User: The target is a four helix bundle protein from Bdellovibrionales, possibly one domain of a longer chain. The binder is a nanobody.

Target sequence: MIEKFDAFVLAKEFYDKSKYLKLPPFLKDQLLRASSSIALNLAEGSGKRTLEDQRRFYSIAFGSLRECQAILMLENINDPNLIKMADRLGAMLFKLSRSKTEKTDRKQ

Starting nanobody: EVQLVESGGGLVQAGGSLRLFCAASGFLLSDYPTAWLRQAPGKRREWVALILVSGTKLYADSVKDRFTISRDNAKNTVSLQMNSLKPEDTAIYFCARLGDYGKFLWGQGTQVTVSS

This is the structural model for those sequences.
Amino acid sequence: MIEKFDAFVLAKEFYDKSKYLKLPPFLKDQLLRASSSIALNLAEGSGKRTLEDQRRFYSIAFGSLRECQAILMLENINDPNLIKMADRLGAMLFKLSRSKTEKTDRKQ
Amino acid sequence: EVQLVESGGGLVQAGGSLRLFCAASGFLLSDYPTAWLRQAPGKRREWVALILVSGTKLYADSVKDRFTISRDNAKNTVSLQMNSLKPEDTAIYFCARLGDYGKFLWGQGTQVTVSS
């Protein structure tokens, strides 16, 4: 839950910064759809009851981040803060999309 | 080992067609955006086609309506169908795995030569 919220906040910040990039209109449109998809799929996944359903949406979010990185790379966008945000977001999404079988903890 | 291998290059007459293939090993192409790039003699490497994880396809203006990128997830390959080839399309063509700034993966390239 806390990891999902941290990833959501970072995804929102990444989307907000992406809005100000100078790109050809067709790539800008794709970038904004992909970057908003990260946050939206994190939110959708966090509302699912099963780990399998959660992982499905987190995998979509991770794919959307890779789309964003591809566009930024091909267009030579070298903003160090944006790159760091994408790298950190990627690490979070990789873990969430590939989460291991949830260990059952008995609360005392 | 993580690897991309391009094939299908060769010599073709102007107006002709050619299909390039990119085979991946060690990872699934369906998990990453994949691009075709090309480098003509004395020029910078430029992207020509991109297929996103979603399956969305994007093209540079110079090849739009002539080139088609496709992904075959069962064979773990990406291909580039090139129609109506022009001498200006002469270049080394590279397949690239994208989507991670610190983990670029490139193939060795395949030569395409279009004669007039």
């Amino acid at each position: 839950m806390i990891e999902k919220f941290d990833a959501f906040v970072l995804a929102k910040e990444f989307y907000d910064k992406s809005k100000y990039l100078k790109l050809p209109p067709f790539l800008k449109d794709q970038l904004l759809r992909a970057s908003s998809s990260i946050a939206l799929n994190l939110a959708e996944g966090s509302g699912k009851r099963t780990l399998e359903d959660q992982r499905r949406f987190y995998s979509i979010a991770f794919g959307s981040l890779r789309e964003c990185q591809a566009i930024l790379m091909l267009e030579n966008i070298n903003d160090p803060n944006l790159i760091k945000m994408a790298d950190r977001l990627g690490a979070m999404l990789f873990k969430l999309s590939r989460s291991k079988t949830e260990k059952t903890d008995r609360k005392q | 080992e993580v690897q991309l291998v391009e094939s299908g290059g060769g010599l073709v007459q102007a107006g002709g067609s050619l299909r390039l293939f990119c085979a991946a090993s060690g990872f699934l192409l369906s998990d990453y955006p994949t691009a075709w790039l090309r480098q003509a003699p004395g020029k910078r490497r430029e992207w020509v086609a991109l297929i996103l994880v979603s399956g969305t396809k994007l093209y540079a203006d110079s090849v739009k309506d002539r080139f088609t990128i496709s992904r075959d997830n069962a064979k773990n390959t990406v291909s580039l169908q090139m129609n109506s080839l022009k001498p200006e399309d002469t270049a080394i063509y590279f397949c690239a795995r994208l989507g991670d700034y610190g983990k670029f993966l490139w193939g060795q390239g395949t030569q395409v030569t279009v004669s007039s």

What is the site like?

Model: It is a helical surface where the target's hydrophobic F26, L27, A70, I71, M73 and L74 lie alongside polar Q30 and charged R33, R66, E67 and D87. Numbering runs sequentially along each chain, without an antibody scheme. All structures and binding outcomes here are computed, and none is measured.

User: In the nanobody's CDR1, Y32 lies against target R66 and hydrogen-bonds to it. What does Y32R do?

Model: The calculation strongly disfavors it, and finds no reliable binding arrangement. Placing a positive charge beside R66 is a plausible cause.

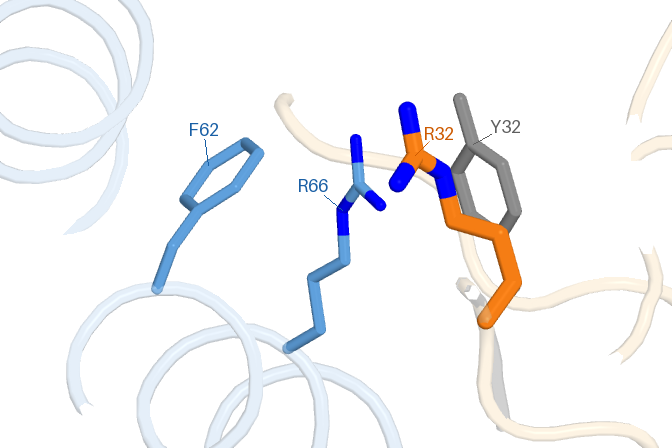
Y32R overlaid on the earlier pose near target F62 and R66, with the old side chain gray, the new orange and target residues blue. Each close-up shows one of several predicted models, with close polar atoms joined by dashes; the description keeps to bonds found in a majority of the models.

User: And Y32N, at that same contact with R66?

Model: It is also strongly disfavored, with the pose uncertain. Asparagine is neutral, so charge cannot explain both results. The starting design may depend on the tyrosine's contact.

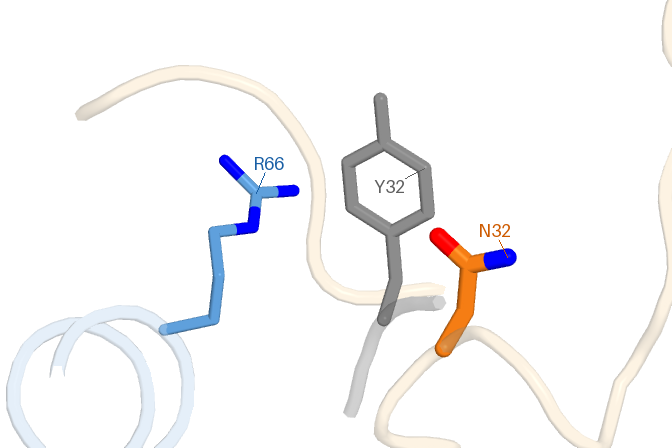
Y32N beside target R66.

User: What about S54A+F104W? S54 in CDR2 grazes target E67, and F104 in CDR3 rests on target M73.

Model: The pair is heavily disfavored and yields no dependable pose. Either the lost hydroxyl or the larger ring could be responsible.

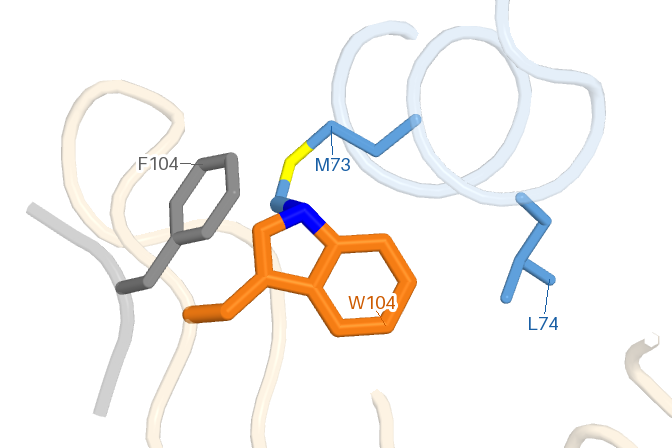
F104W near target M73 and L74.

User: G99 in CDR3 skims target R66, Q69 and A70, while F104 meets M73. How does G99S+F104L fare?

Model: The calculation goes strongly against it and cannot place the nanobody with confidence. Serine may restrict a loop that needs glycine, but the edits are not separated.

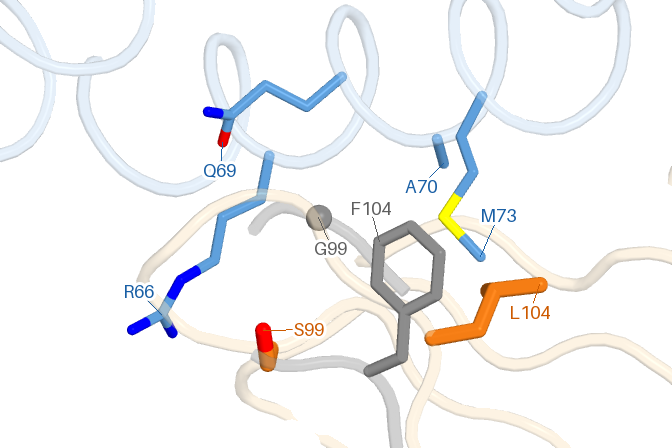
G99S+F104L overlaid on the earlier pose, with target R66, Q69, A70 and M73.

User: L98 in CDR3 sits against target A70 and L74. What happens with L98W?

Model: It is strongly disfavored, and no clear pose emerges. Tryptophan is probably too bulky this close to the helix.

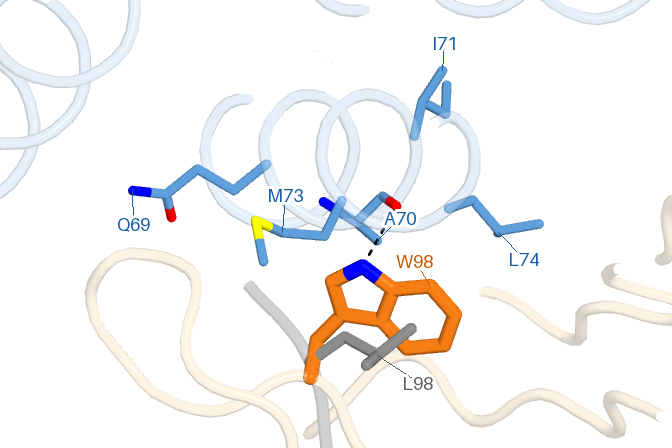
L98W with target Q69, A70, I71, M73 and L74.

User: D31 in CDR1 has a backbone hydrogen bond with target R66. What about D31R?

Model: The calculation is essentially indifferent, so the starting sequence remains the working design. The bond survives, as expected for a backbone contact, though nanobody L58 loses touch with target F26.

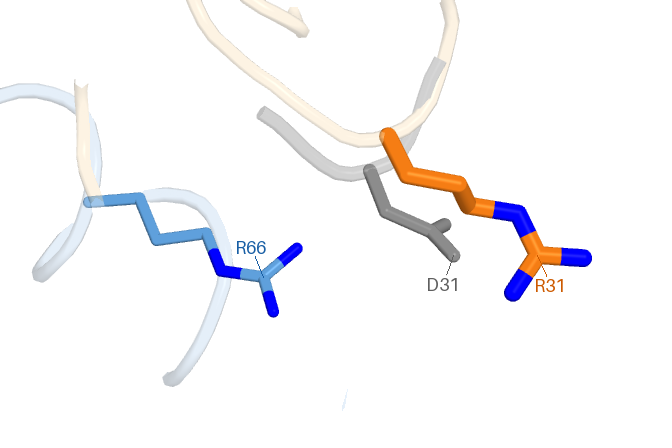
D31R beside target R66.

User: What does L98P do in place of the leucine against A70 and L74?

Model: It is strongly favored and becomes the working design. Proline contacts target Q69, A70 and M73. Nanobody L37 and F104 now reach target L74, while nanobody Y101 leaves Q69, M73 and I83 and gains a backbone hydrogen bond with target D87. The compact, rigid ring probably reshapes CDR3 to fit the helix more closely.

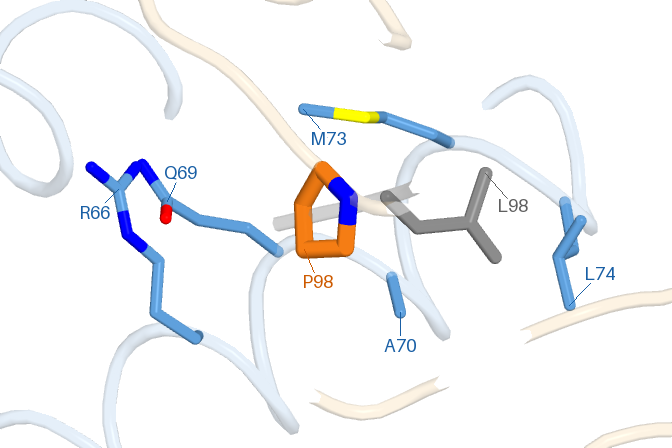
L98P with target R66, Q69, A70, M73 and L74.

User: L52 in CDR2 lies against target Q30 and E67. How is L52R?

Model: The calculation strongly disfavors it. Arginine forms a salt bridge with E67 and a hydrogen bond with Q30, but sits near the positive target R33. Nanobody V53 and S54 also lose their hold on E67. Repulsion and those losses likely outweigh the new bonds.

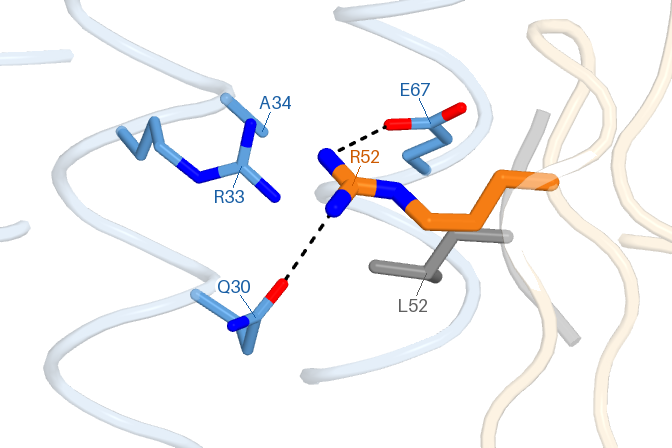
L52R with target Q30, R33, A34 and E67.

User: A35 in CDR1 touches target L74. What about A35Q?

Model: This variant is heavily disfavored, with no trustworthy pose. A longer, polar side chain probably fits poorly against that leucine.

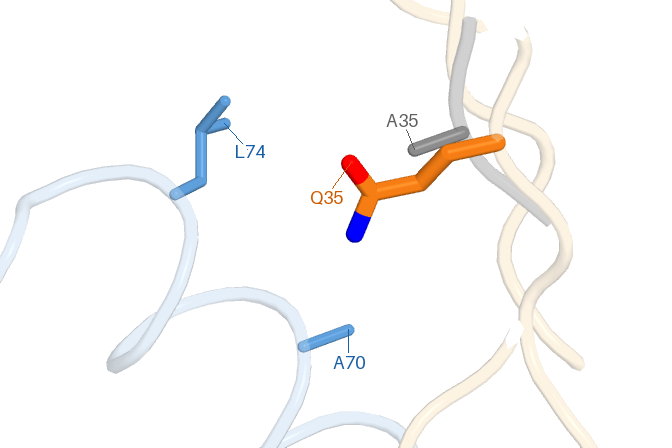
A35Q near target A70 and L74.

User: S54 now makes a backbone hydrogen bond with target E67. What does S54G do?

Model: It is disfavored. The bond disappears and glycine only brushes E67, perhaps because a more flexible loop holds its backbone less steadily.

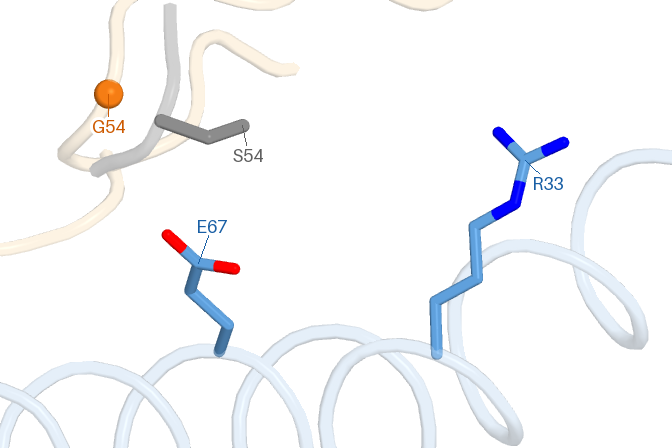
S54G near target R33 and E67.

User: T56 in CDR2 makes only glancing contact with target Q30. And T56Q?

Model: The calculation disfavors it by a wide margin. Glutamine merely grazes target Q30 and R33, so the contacts do not explain the drop.

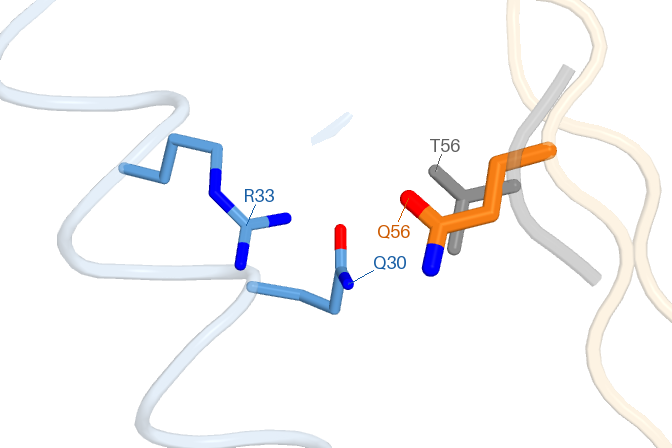
T56Q near target Q30 and R33.

User: What about L52R+G99Y? L52 meets target Q30 and E67, and G99 skims Q69 and M73.

Model: It is strongly disfavored, and the pose becomes unreliable. L52R alone already costs a great deal, so the tyrosine's share is unclear.

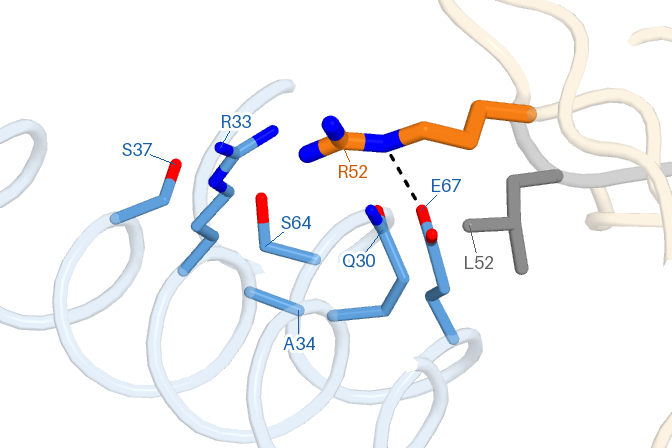
L52R with target Q30, R33, A34, S37, S64 and E67.

User: P33 in CDR1 rests on target R66 and A70. How does P33A fare?

Model: The calculation disfavors it. Alanine touches target E67 instead, suggesting that the proline ring fills this spot better or steadies the loop.

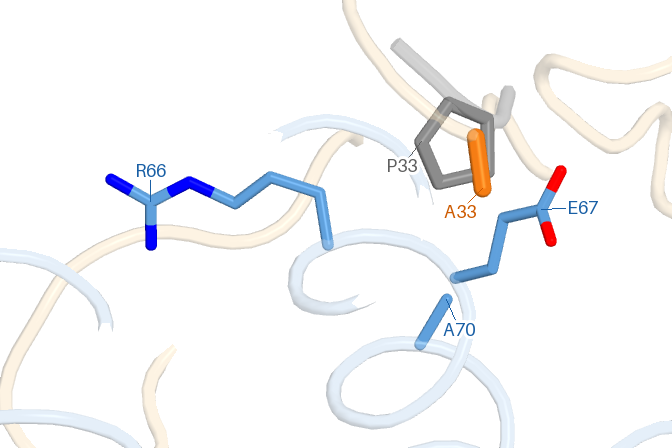
P33A with target R66, E67 and A70.

User: Y101 in CDR3 has its backbone bond with target D87. What happens with Y101D?

Model: That edit is disfavored. The bond remains, but aspartate brings a negative charge close to D87, and the two probably repel.

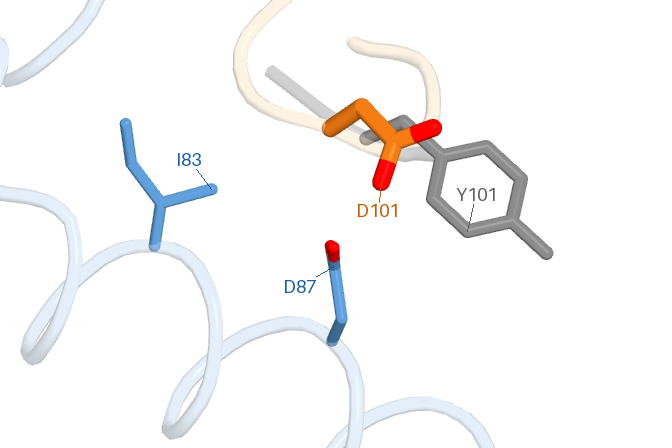
Y101D near target I83 and D87.

User: What about L52M, replacing the leucine against Q30 and E67?

Model: The calculation favors it, and it joins L98P in the working design. Methionine keeps target E67 and trades Q30 for I71. Its flexible, uncharged chain seems able to reach that hydrophobic residue without repelling R33.

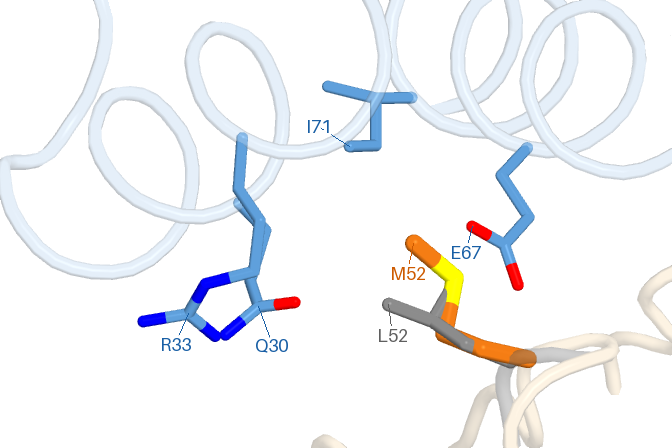
L52M with target Q30, R33, E67 and I71.

User: Y32 leans on target R66, and F104 now touches A70, M73 and L74. What does Y32T+F104L do?

Model: The pair is favored, and both edits enter the working design. Threonine has no lasting target contact, and leucine keeps only M73. Elsewhere, nanobody P33 gains contact with target E67, A35 with L74, and W47 with L27. Smaller side chains may let the surfaces settle together, though neither edit can be credited alone. The tyrosine is evidently dispensable in this setting.

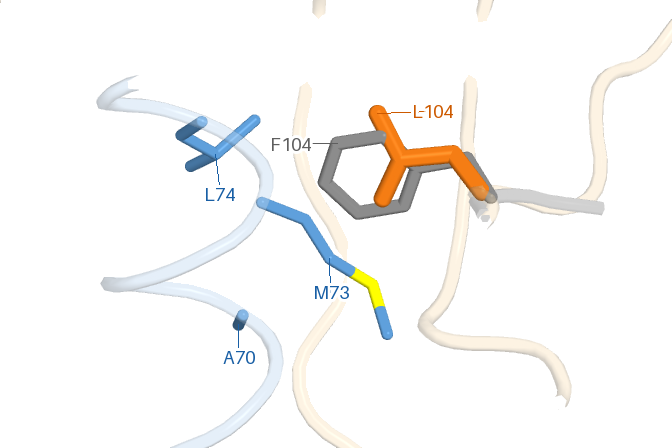
F104L with target A70, M73 and L74.

User: Y59 in CDR2 brushes target F26, and G102 in CDR3 skims M73, I83 and D87. What about Y59M+G102Y?

Model: It is neither favored nor disfavored, so the working design stands. Methionine still only brushes F26. The new tyrosine contacts target L72, M73 and I83 and hydrogen-bonds to the backbone of L72 and I77. Nanobody G99 gains a backbone bond with target R66, and D100 moves away from the like-charged D87, but Y101 loses its bond there. Gains and losses may cancel.

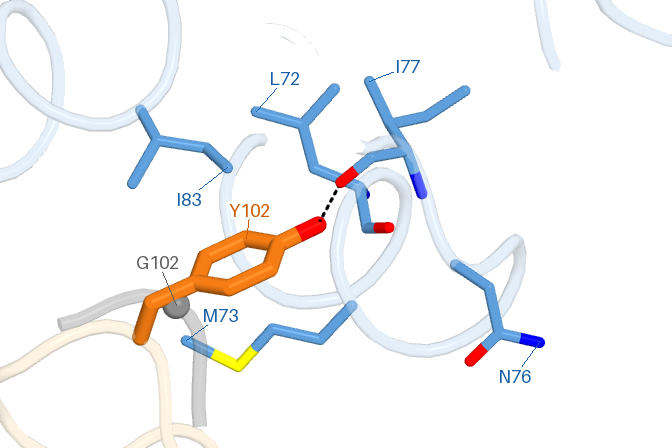
G102Y with target L72, M73, N76, I77 and I83.

User: T56 grazes target Q30, while L58 in CDR2 covers F26 and Q30. How is T56N+L58V?

Model: The calculation disfavors it. Asparagine only skims Q30 and R33, and the shorter valine keeps F26 but loses Q30. That lost reach may matter, although either edit could contribute.

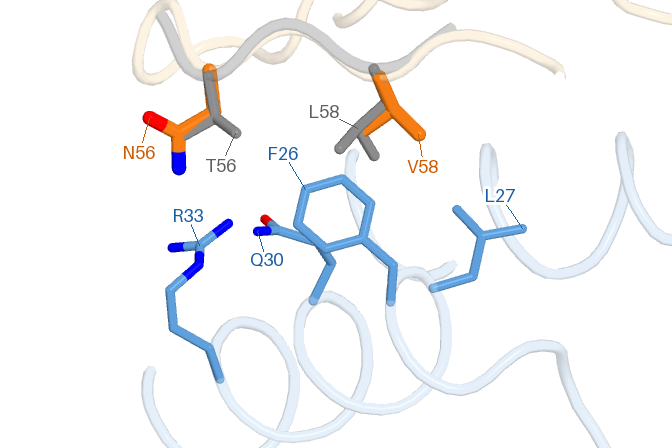
T56N+L58V with target F26, L27, Q30 and R33.

User: And Y101T, where the tyrosine's backbone bonds with target D87?

Model: It is disfavored. Threonine makes no stable target contact, and easing the charge conflict between nanobody D100 and D87 does not appear to compensate. Tyrosine may help position this stretch of CDR3.

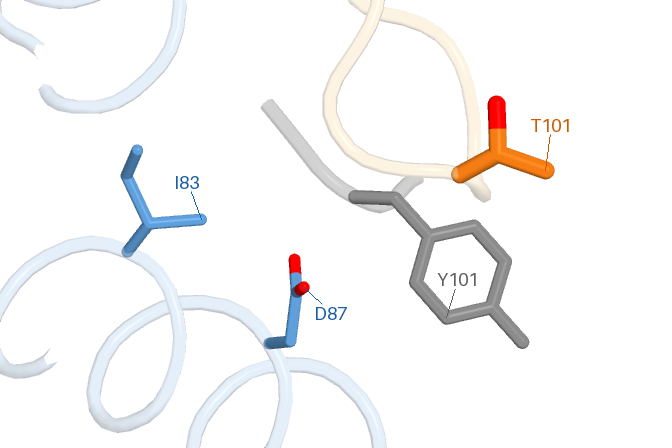
Y101T near target I83 and D87.

User: Which design comes out best overall?

Model: The one carrying Y32T+L52M+L98P+F104L. The calculation strongly favors it over the start and models its interface with confidence.

Final nanobody: EVQLVESGGGLVQAGGSLRLFCAASGFLLSDTPTAWLRQAPGKRREWVALIMVSGTKLYADSVKDRFTISRDNAKNTVSLQMNSLKPEDTAIYFCARPGDYGKLLWGQGTQVTVSS

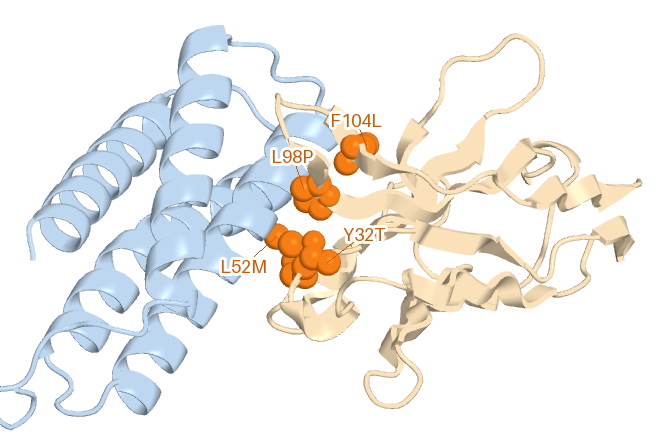
The final complex, with the target pale blue, the nanobody pale orange and changed side chains as orange spheres.

User: So what does this target want from a binder?

Model: The predictions favor close, mostly nonpolar contact with its helices. Nanobody A35, L37, W47 and L50 surround target L74, while W47 and L58 cover F26, and W47 also hydrogen-bonds to E75. Prolines at nanobody positions 33 and 98 suit the surface around target R66 and A70. A flexible methionine at 52 reaches I71, and leucine at 104, introduced together with a small residue at 32, rests on M73.

The predictions also favor keeping the backbone hydrogen bonds from nanobody V53 and S54 to target E67, and from Y101 to D87, with serine and tyrosine preferred over the replacements tried.

They disfavor bulk at nanobody position 98, a long polar chain at 35, and glutamine at 56. They also count against new like charges, as with arginine at 32 or 52 and aspartate at 101, although the best design still holds R97 near target R66 and D100 near D87. Extra contacts alone do not ensure better predicted binding, and an edit's effect can depend on the rest of the design.